# Reading a minibinder's interface with TsaE

The target is TsaE from Candidatus Caldatribacterium, a protein that helps make the tRNA modification threonylcarbamoyladenosine.

Target sequence: MREVAFWRTESPEETKRLGKEFVLGFCRPPVLVLLSGELGAGKTVFVKGMAQALGIPESEVRSPTFSLVHEYSGKPYPLYHMDFYRLSRWEEVVDLGFPEYLEGGGIVVVEWGEKFLSFFPPPFFWVQIGIVDECVRHIRVTHSGGGDDSRP

Starting sequence of the 90-residue minibinder: GAKELEKLFREGPEEVDALFDALVEKAKSLSDEELVAYLMDISAISAYALDEIEKGVDDPDFKETMLEAIAEVNANLAQVYWDALKAARQ

Predicted complex (target, then binder):
């Protein structure tokens, strides 16, 4: 695992812009993205930015906390937006078809995926959004697939 | 707590590495059913540790080091699982 980016944002608009830049600069599908943060940290705002990079209107992006999976027809590749907050067993993740989505050639972004951290196969990005202040966030991006076994 | 975890990482990095390597090696010896249960346990322990580190480690560079180490061992465990799943489907 290696940190590949660290950003400080002072508004939701900046967080969204960085979601767009993250896709354009880092994502090479098929790619798995784990998205972590406390409730209200800006995870879905970041995904709205990711969607913008793929030509998906942000108004179509909503939290999949209750529906579990949203599929968006992006260009040039699909965006699969998942939320594991309500799940408690790995078998439930398998039953959603998660392994098949990984093979689907798009971007798979998982909110609250750290509950199943030992099940996410390299390579993947891990985007961690931390609340620093009322309007301030830190966004840390790490990548597991660099093939770098040397510890920093 | 977080202070105990920080102390372990600072004072026994080779012991932490050996522990993480042993966790991965144990995973390779498990049946598929045992492996799922084992990884659920490690995921739960990892989630607790991540929360403790986020709340209790003040040094941001060292916090990053601890978080990355936990992410790495979990990624290695996941590789064991997915290799086993792929082999069973072939």
């Amino acid at each position: 695992m290696r940190e590949v980016a660290f950003w400080r944002t002072e508004s939701p608009e900046e967080t969204k812009r960085l979601g767009k830049e993250f896709v354009l600069g880092f994502c090479r599908p098929p790619v798995l993205v784990l998205l972590s943060g406390e409730l209200g940290a800006g995870k879905t705002v970041f995904v709205k930015g990711m969607a913008q990079a793929l030509g998906i209107p942000e108004s179509e992006v909503r939290s999949p906390t209750f529906s579990l999976v949203h599929e968006y027809s992006g260009k040039p590749y699909p965006l699969y937006h998942m939320d594991f907050y309500r799940l408690s067993r790995w078998e439930e993740v398998v039953d959603l078809g998660f392994p098949e989505y990984l093979e689907g050639g798009g971007i798979v972004v998982v909110e609250w995926g750290e509950k199943f951290l030992s099940f996410f196969p390299p390579p993947f990005f891990w985007v961690q959004i931390g609340i620093v202040d009322e309007c301030v966030r830190h966004i840390r991006v790490t990548h597991s697939g660099g093939g770098d076994d040397s510890r920093p | 707590g977080a202070k105990e975890l920080e102390k372990l990482f600072r004072e026994g990095p080779e012991e932490v590495d050996a522990l993480f390597d042993a966790l991965v090696e144990k995973a390779k010896s498990l049946s598929d059913e045992e492996l799922v249960a084992y990884l659920m346990d490690i995921s739960a322990i990892s989630a607790y540790a991540l929360d403790e580190i986020e709340k209790g480690v003040d040094d941001p560079d060292f916090k990053e080091t601890m978080l990355e180490a936990i992410a790495e061992v979990n990624a290695n465990l996941a590789q064991v699982y997915w290799d086993a799943l792929k082999a069973a489907r072939q």

The site on TsaE includes the stretch from Glu114 to Phe124, helical residues such as Trp90 and Phe98, and strands bearing Glu3, Trp126 and Arg140. The binder faces it with helices 3 and 4. Every structure and outcome here is computed rather than measured. Each step alters the best design so far, called the reference.

## Around target Ser118

Does changing binder Ser43 to Asp and Ala78 to Gln give tighter predicted binding?

Result: No, far less tight. Ser43 hydrogen-bonds to target Ser118, while Ala78 shares a backbone hydrogen bond with that serine and rests against target Phe119 and Phe120. The variant cannot be placed reliably. Added charge or bulk may disrupt this close fit, but their effects cannot be separated.

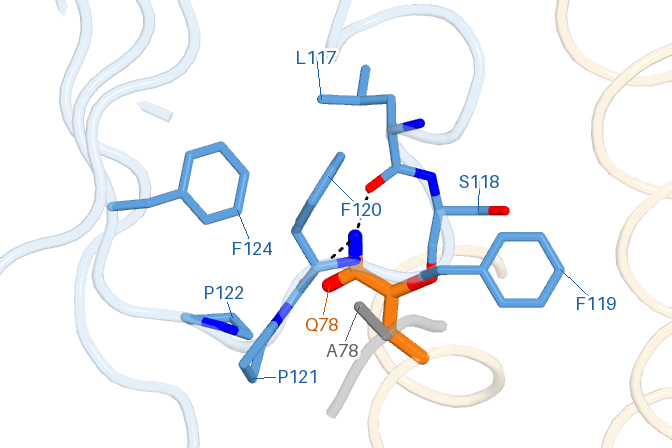
Binder Ala78 to Gln near target Ser118, Phe119 and Phe120, with the old side chain gray, the new one orange and target residues blue. The close-ups each come from a single predicted structure, whose polar contacts are dashed; some don't hold up in repeat predictions, and the text doesn't count them.

Does changing binder Asn74 to Trp and Ala78 to His hurt predicted binding?

Result: Yes, severely. Asn74 hydrogen-bonds to both the side chain and backbone of target Ser118. No dependable complex emerges with the two rings, plausibly through crowding or lost hydrogen bonds.

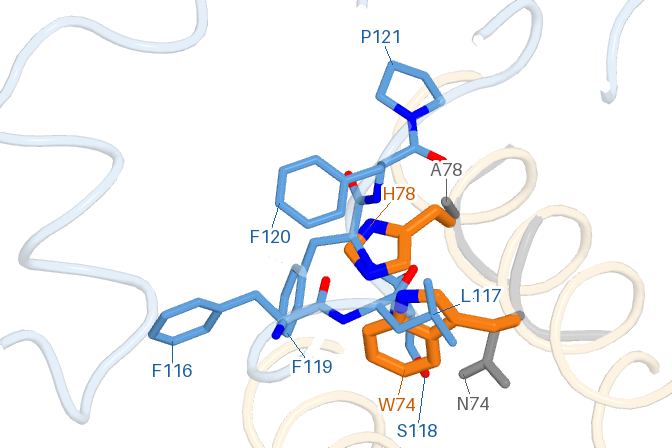
Binder Asn74 to Trp and Ala78 to His, overlaid on the reference pose near target Leu117, Ser118 and Phe119.

## The hydrophobic surfaces

If binder Trp82 is changed to Phe, would you expect a stronger or weaker binder?

Result: Much weaker, by prediction. Trp82 spans target Trp90, Phe98, Pro99, Leu102 and Pro121, and hydrogen-bonds to the backbone of target Phe119. Phenylalanine is smaller and lacks the ring NH, which may explain why the variant finds no convincing fit.

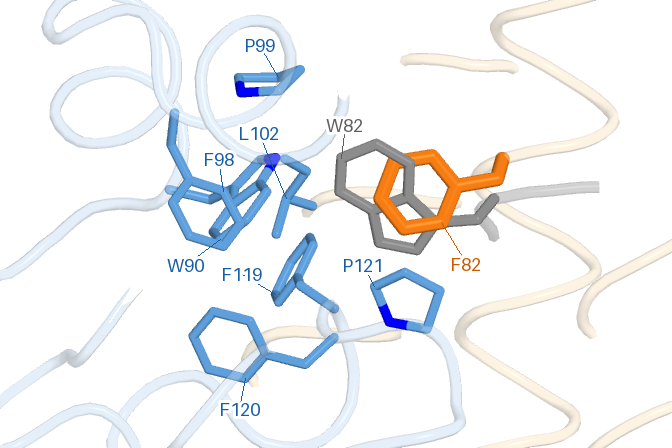
Binder Trp82 to Phe among target Trp90, Phe98, Pro99, Leu102 and Phe119.

With binder Leu50 changed to Ala, would the variant bind TsaE better or worse than the reference?

Result: Far worse than the reference in the model. Leu50 lies against target Trp126, and shortening it leaves the binder's placement uncertain. A methyl group probably cannot reach that ring.

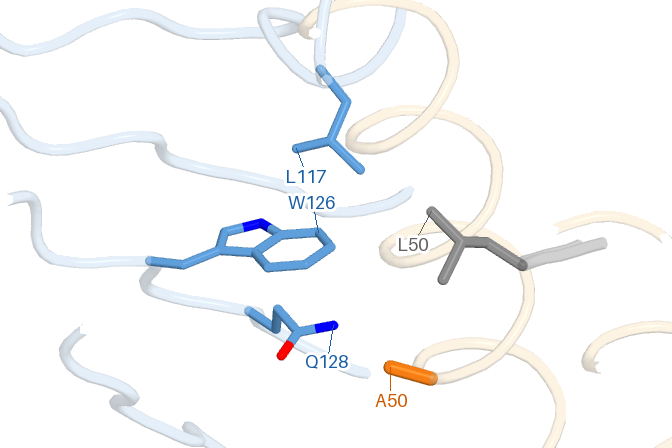
Binder Leu50 to Ala, overlaid on the reference pose near target Leu117, Trp126 and Gln128.

Up, down or flat: where does changing binder Leu39 to Val send predicted binding?

Result: Flat. Valine, also branched and nonpolar, keeps leucine's contacts with target Ser118 and Phe119. Nearby, binder Ser43 trades its bond to the Ser118 side chain for bonds to the target backbone at Lys115 and Leu117. The change is not kept.

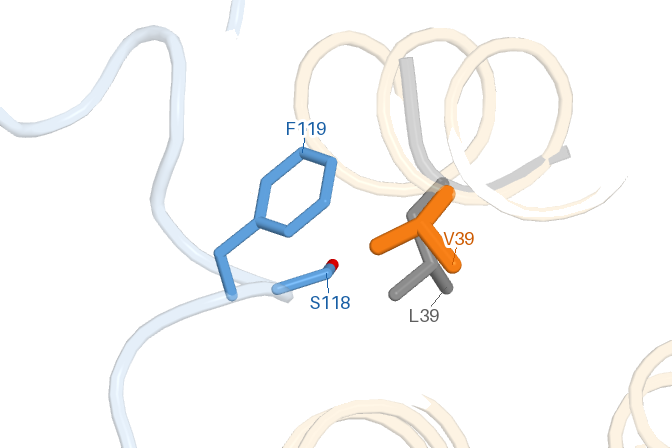
Binder Leu39 to Val beside target Ser118 and Phe119.

Does changing binder Ala75 to Phe tighten the predicted grip?

Result: No, it loosens greatly. Ala75 sits against target Phe124, and the variant has no trustworthy bound arrangement. There seems to be room for a methyl group but not a ring. The starting design remains the reference.

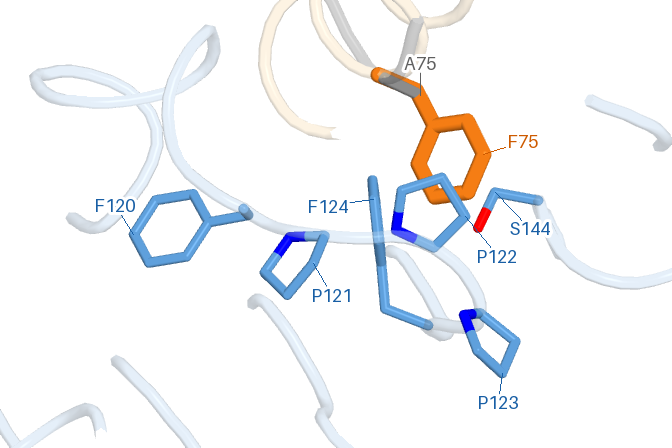
Binder Ala75 to Phe, overlaid on the reference pose near target Phe120, Pro122 and Phe124.

Does changing binder Ala71 to Val and Ala78 to Gly hurt predicted binding?

Result: No, it helps, and both changes enter the reference. Val71 keeps target Met1 and Trp126 and also reaches Phe124. Gly78 gives up packing against target Phe119 and Phe120 but retains the backbone bond to Ser118. Elsewhere, binder Ser43 gains a bond to target Leu117's backbone, and binder Trp82 loses touch with target Trp90. Valine may fill a gap while glycine eases a close approach, but neither is tested alone.

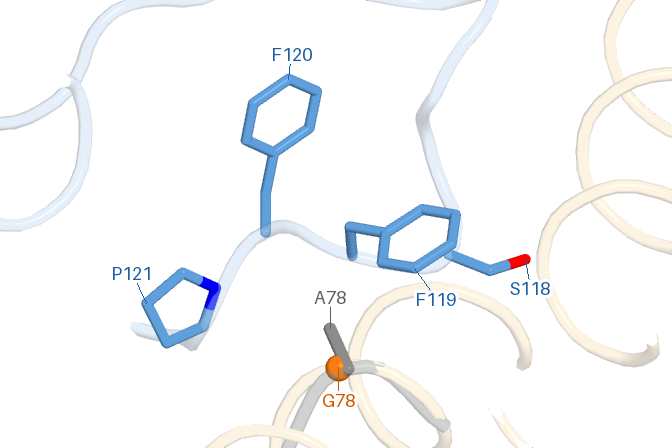
Binder Ala78 to Gly beside target Ser118, Phe119, Phe120 and Pro121.

## Helix 4 away from the target

If binder Ala69 is changed to Lys, would you expect a stronger or weaker binder?

Result: Stronger, by prediction, and Lys69 is carried forward. Neither residue makes a lasting contact with the target, so the contacts do not explain the gain.

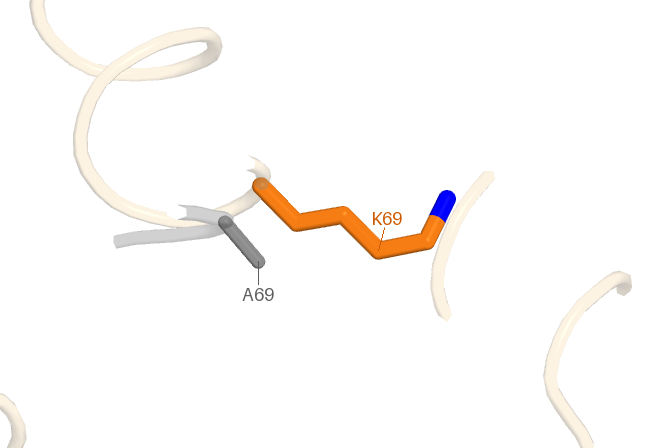
Binder Ala69 to Lys, with no target residue near enough to draw.

## Helix 3 against target Phe119

Would a binder carrying the change Leu39 to Thr hold the target better or worse than the reference does?

Result: Far worse, as computed. Threonine still meets target Ser118 and Phe119. Since similarly shaped valine is tolerated in the starting design, the likely cost is a polar hydroxyl in a nonpolar spot.

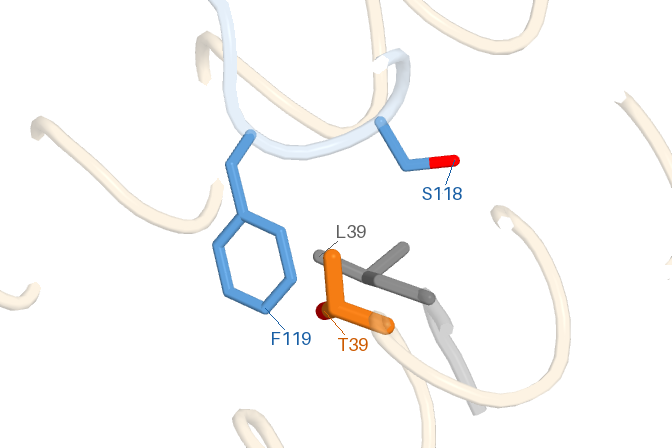
Binder Leu39 to Thr beside target Ser118 and Phe119.

Up, down or flat: what does changing binder Leu39 to Phe do to predicted binding?

Result: Down, sharply. The target partners are again Ser118 and Phe119, so contacts alone offer no explanation. Taken together, the variants suggest a need for a nonpolar side chain of modest size.

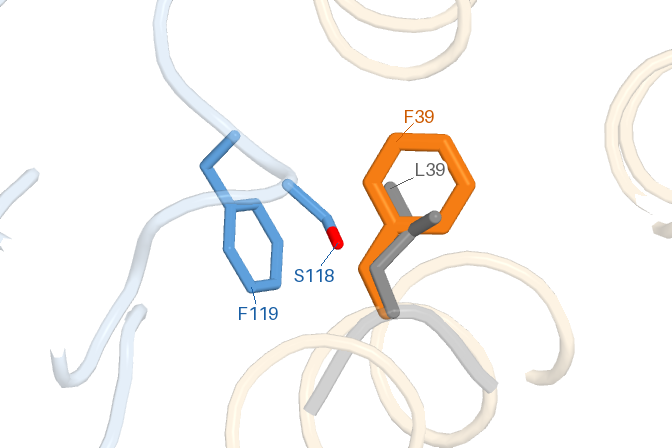
Binder Leu39 to Phe beside target Ser118 and Phe119.

Does changing binder Met40 to Arg and Asn74 to Ser give tighter predicted binding?

Result: No, much looser, with no reliable placement. Met40 lies against target Trp90, Phe116 and Phe119, while Asn74 touches target Leu117 and hydrogen-bonds to Ser118. Arginine's charge and length may suit the aromatic patch poorly, serine may be too short, or both.

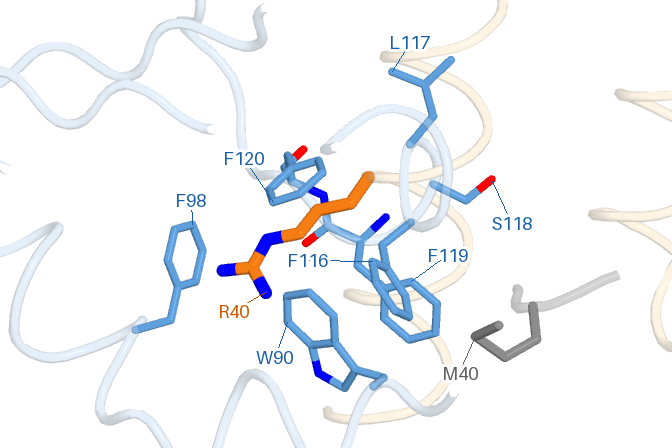
Binder Met40 to Arg, overlaid on the reference pose near target Trp90, Phe116 and Phe119.

## The charged rim

Does changing binder Ala47 to Leu and Glu72 to Lys hurt predicted binding?

Result: Yes, it does. Leu47 presses against target Glu114, which alanine only grazes, while Lys72 largely loses glutamate's contact with target Met1. Covering a charged group with leucine could be costly, but either change may be responsible.

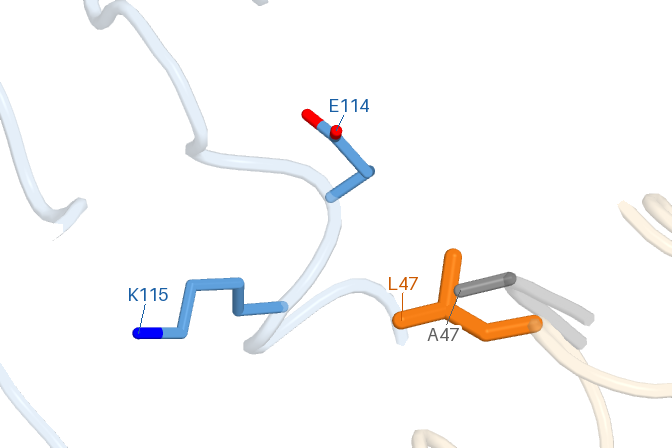
Binder Ala47 to Leu near target Glu114 and Lys115.

If binder Glu64 is changed to Tyr, would you expect a stronger or weaker binder?

Result: Stronger in the model, and Tyr64 joins the reference. Glu64 sits against target Glu3, negative beside negative, whereas tyrosine rests on target Arg140. Binder Ala47 also settles against target Glu114, and binder Leu67 against target Trp126. Relief of repulsion and added packing probably both contribute.

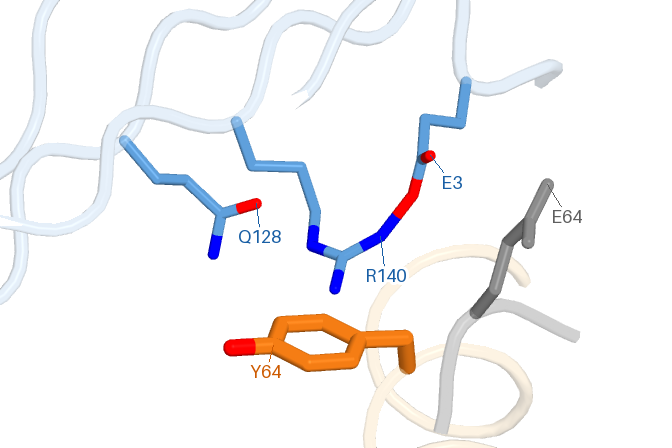
Binder Glu64 to Tyr near target Glu3, Gln128 and Arg140.

## Beside target Trp90

With binder Met40 changed to Gln, would the variant bind the target better or worse than the reference?

Result: Neither; it is predicted to be about the same, so Met40 stays. Glutamine keeps target Trp90 and Phe119, exchanges Phe116 for target Arg89, and hydrogen-bonds to the Trp90 backbone. That bond may offset the loss of nonpolar packing.

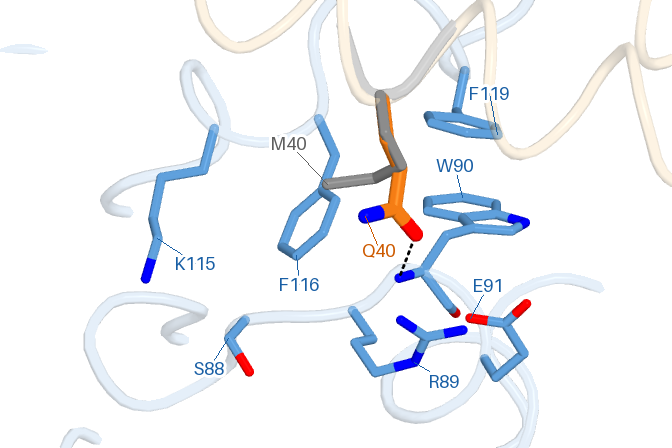
Binder Met40 to Gln near target Arg89, Trp90, Phe116 and Phe119.

Up, down or flat: how does changing binder Tyr81 to Ile move predicted binding?

Result: Far down. Tyr81 lies against target Trp90 and Phe119 and hydrogen-bonds to Trp90. Isoleucine has neither ring nor hydroxyl, which may be why the variant cannot be positioned with confidence.

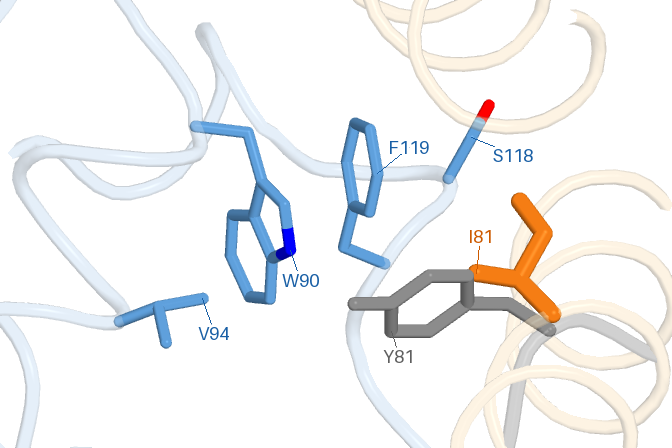
Binder Tyr81 to Ile, overlaid on the reference pose near target Trp90, Val94 and Phe119.

## Near target Ser118 and Glu103

Does changing binder Leu39 to Val and Leu77 to Phe tighten predicted binding?

Result: No, it weakens it. Val39 keeps target Ser118 and Phe119, but Phe77 only brushes Ser118, where leucine packs. Binder Ser43 again swaps its bond to the Ser118 side chain for backbone bonds. Valine's earlier tolerance casts suspicion on Phe77, though the reference has changed since then.

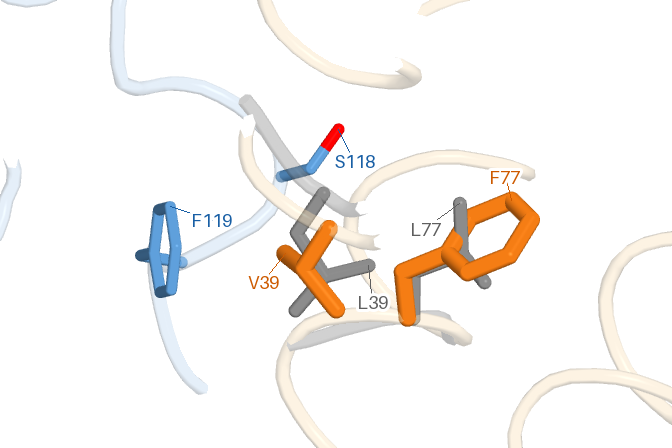
Binder Leu39 to Val and Leu77 to Phe beside target Ser118 and Phe119.

Does changing binder Arg89 to Gln hurt predicted binding?

Result: No, it is essentially unchanged, and Arg89 stays. The arginine hardly reaches target Glu103, and glutamine has no consistent partner, so there is apparently little to lose.

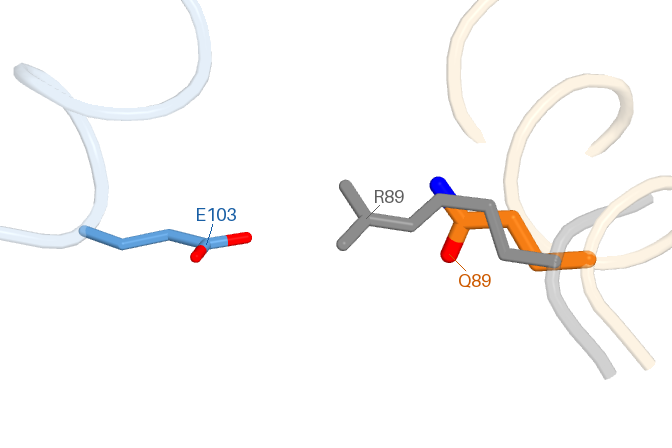
Binder Arg89 to Gln near target Glu103.

## What TsaE asks of a binder

The best design carries Glu64 to Tyr, Ala69 to Lys, Ala71 to Val and Ala78 to Gly. It is predicted to bind far better than the start, with a confidently modelled interface.

Its sequence: GAKELEKLFREGPEEVDALFDALVEKAKSLSDEELVAYLMDISAISAYALDEIEKGVDDPDFKYTMLEKIVEVNANLGQVYWDALKAARQ

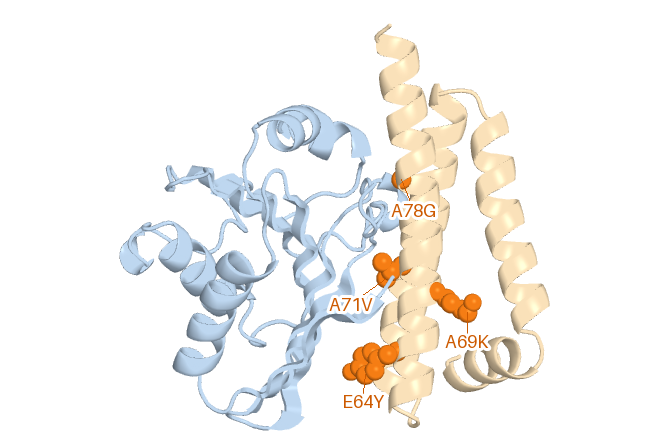
The whole final complex, with the target pale blue, the binder pale orange and side chains that differ from the start as orange spheres.

The predictions favor hydrogen bonds to target Ser118 from binder Ser43, Asn74 and the backbone of a small residue at 78, surrounded by well-fitted packing. On the binder, that means Tyr81 and Trp82, aromatics that also hydrogen-bond; leucine or valine at 39; methionine or neutral glutamine at 40; a small residue at 75; and Val71 together with Gly78. Leucine is favored over alanine at 50 in the starting design, although it is not among the best design's steady contacts. The predictions also prefer Tyr64 beside target Arg140 and, for unexplained reasons, Lys69.

They disfavor an acid facing target Glu3, threonine or phenylalanine at binder position 39, a bulky ring at 75, and smaller, purely nonpolar replacements at 81 and 82. Added bulk or charge around target Ser118 also looks best avoided, though that evidence comes largely from paired changes.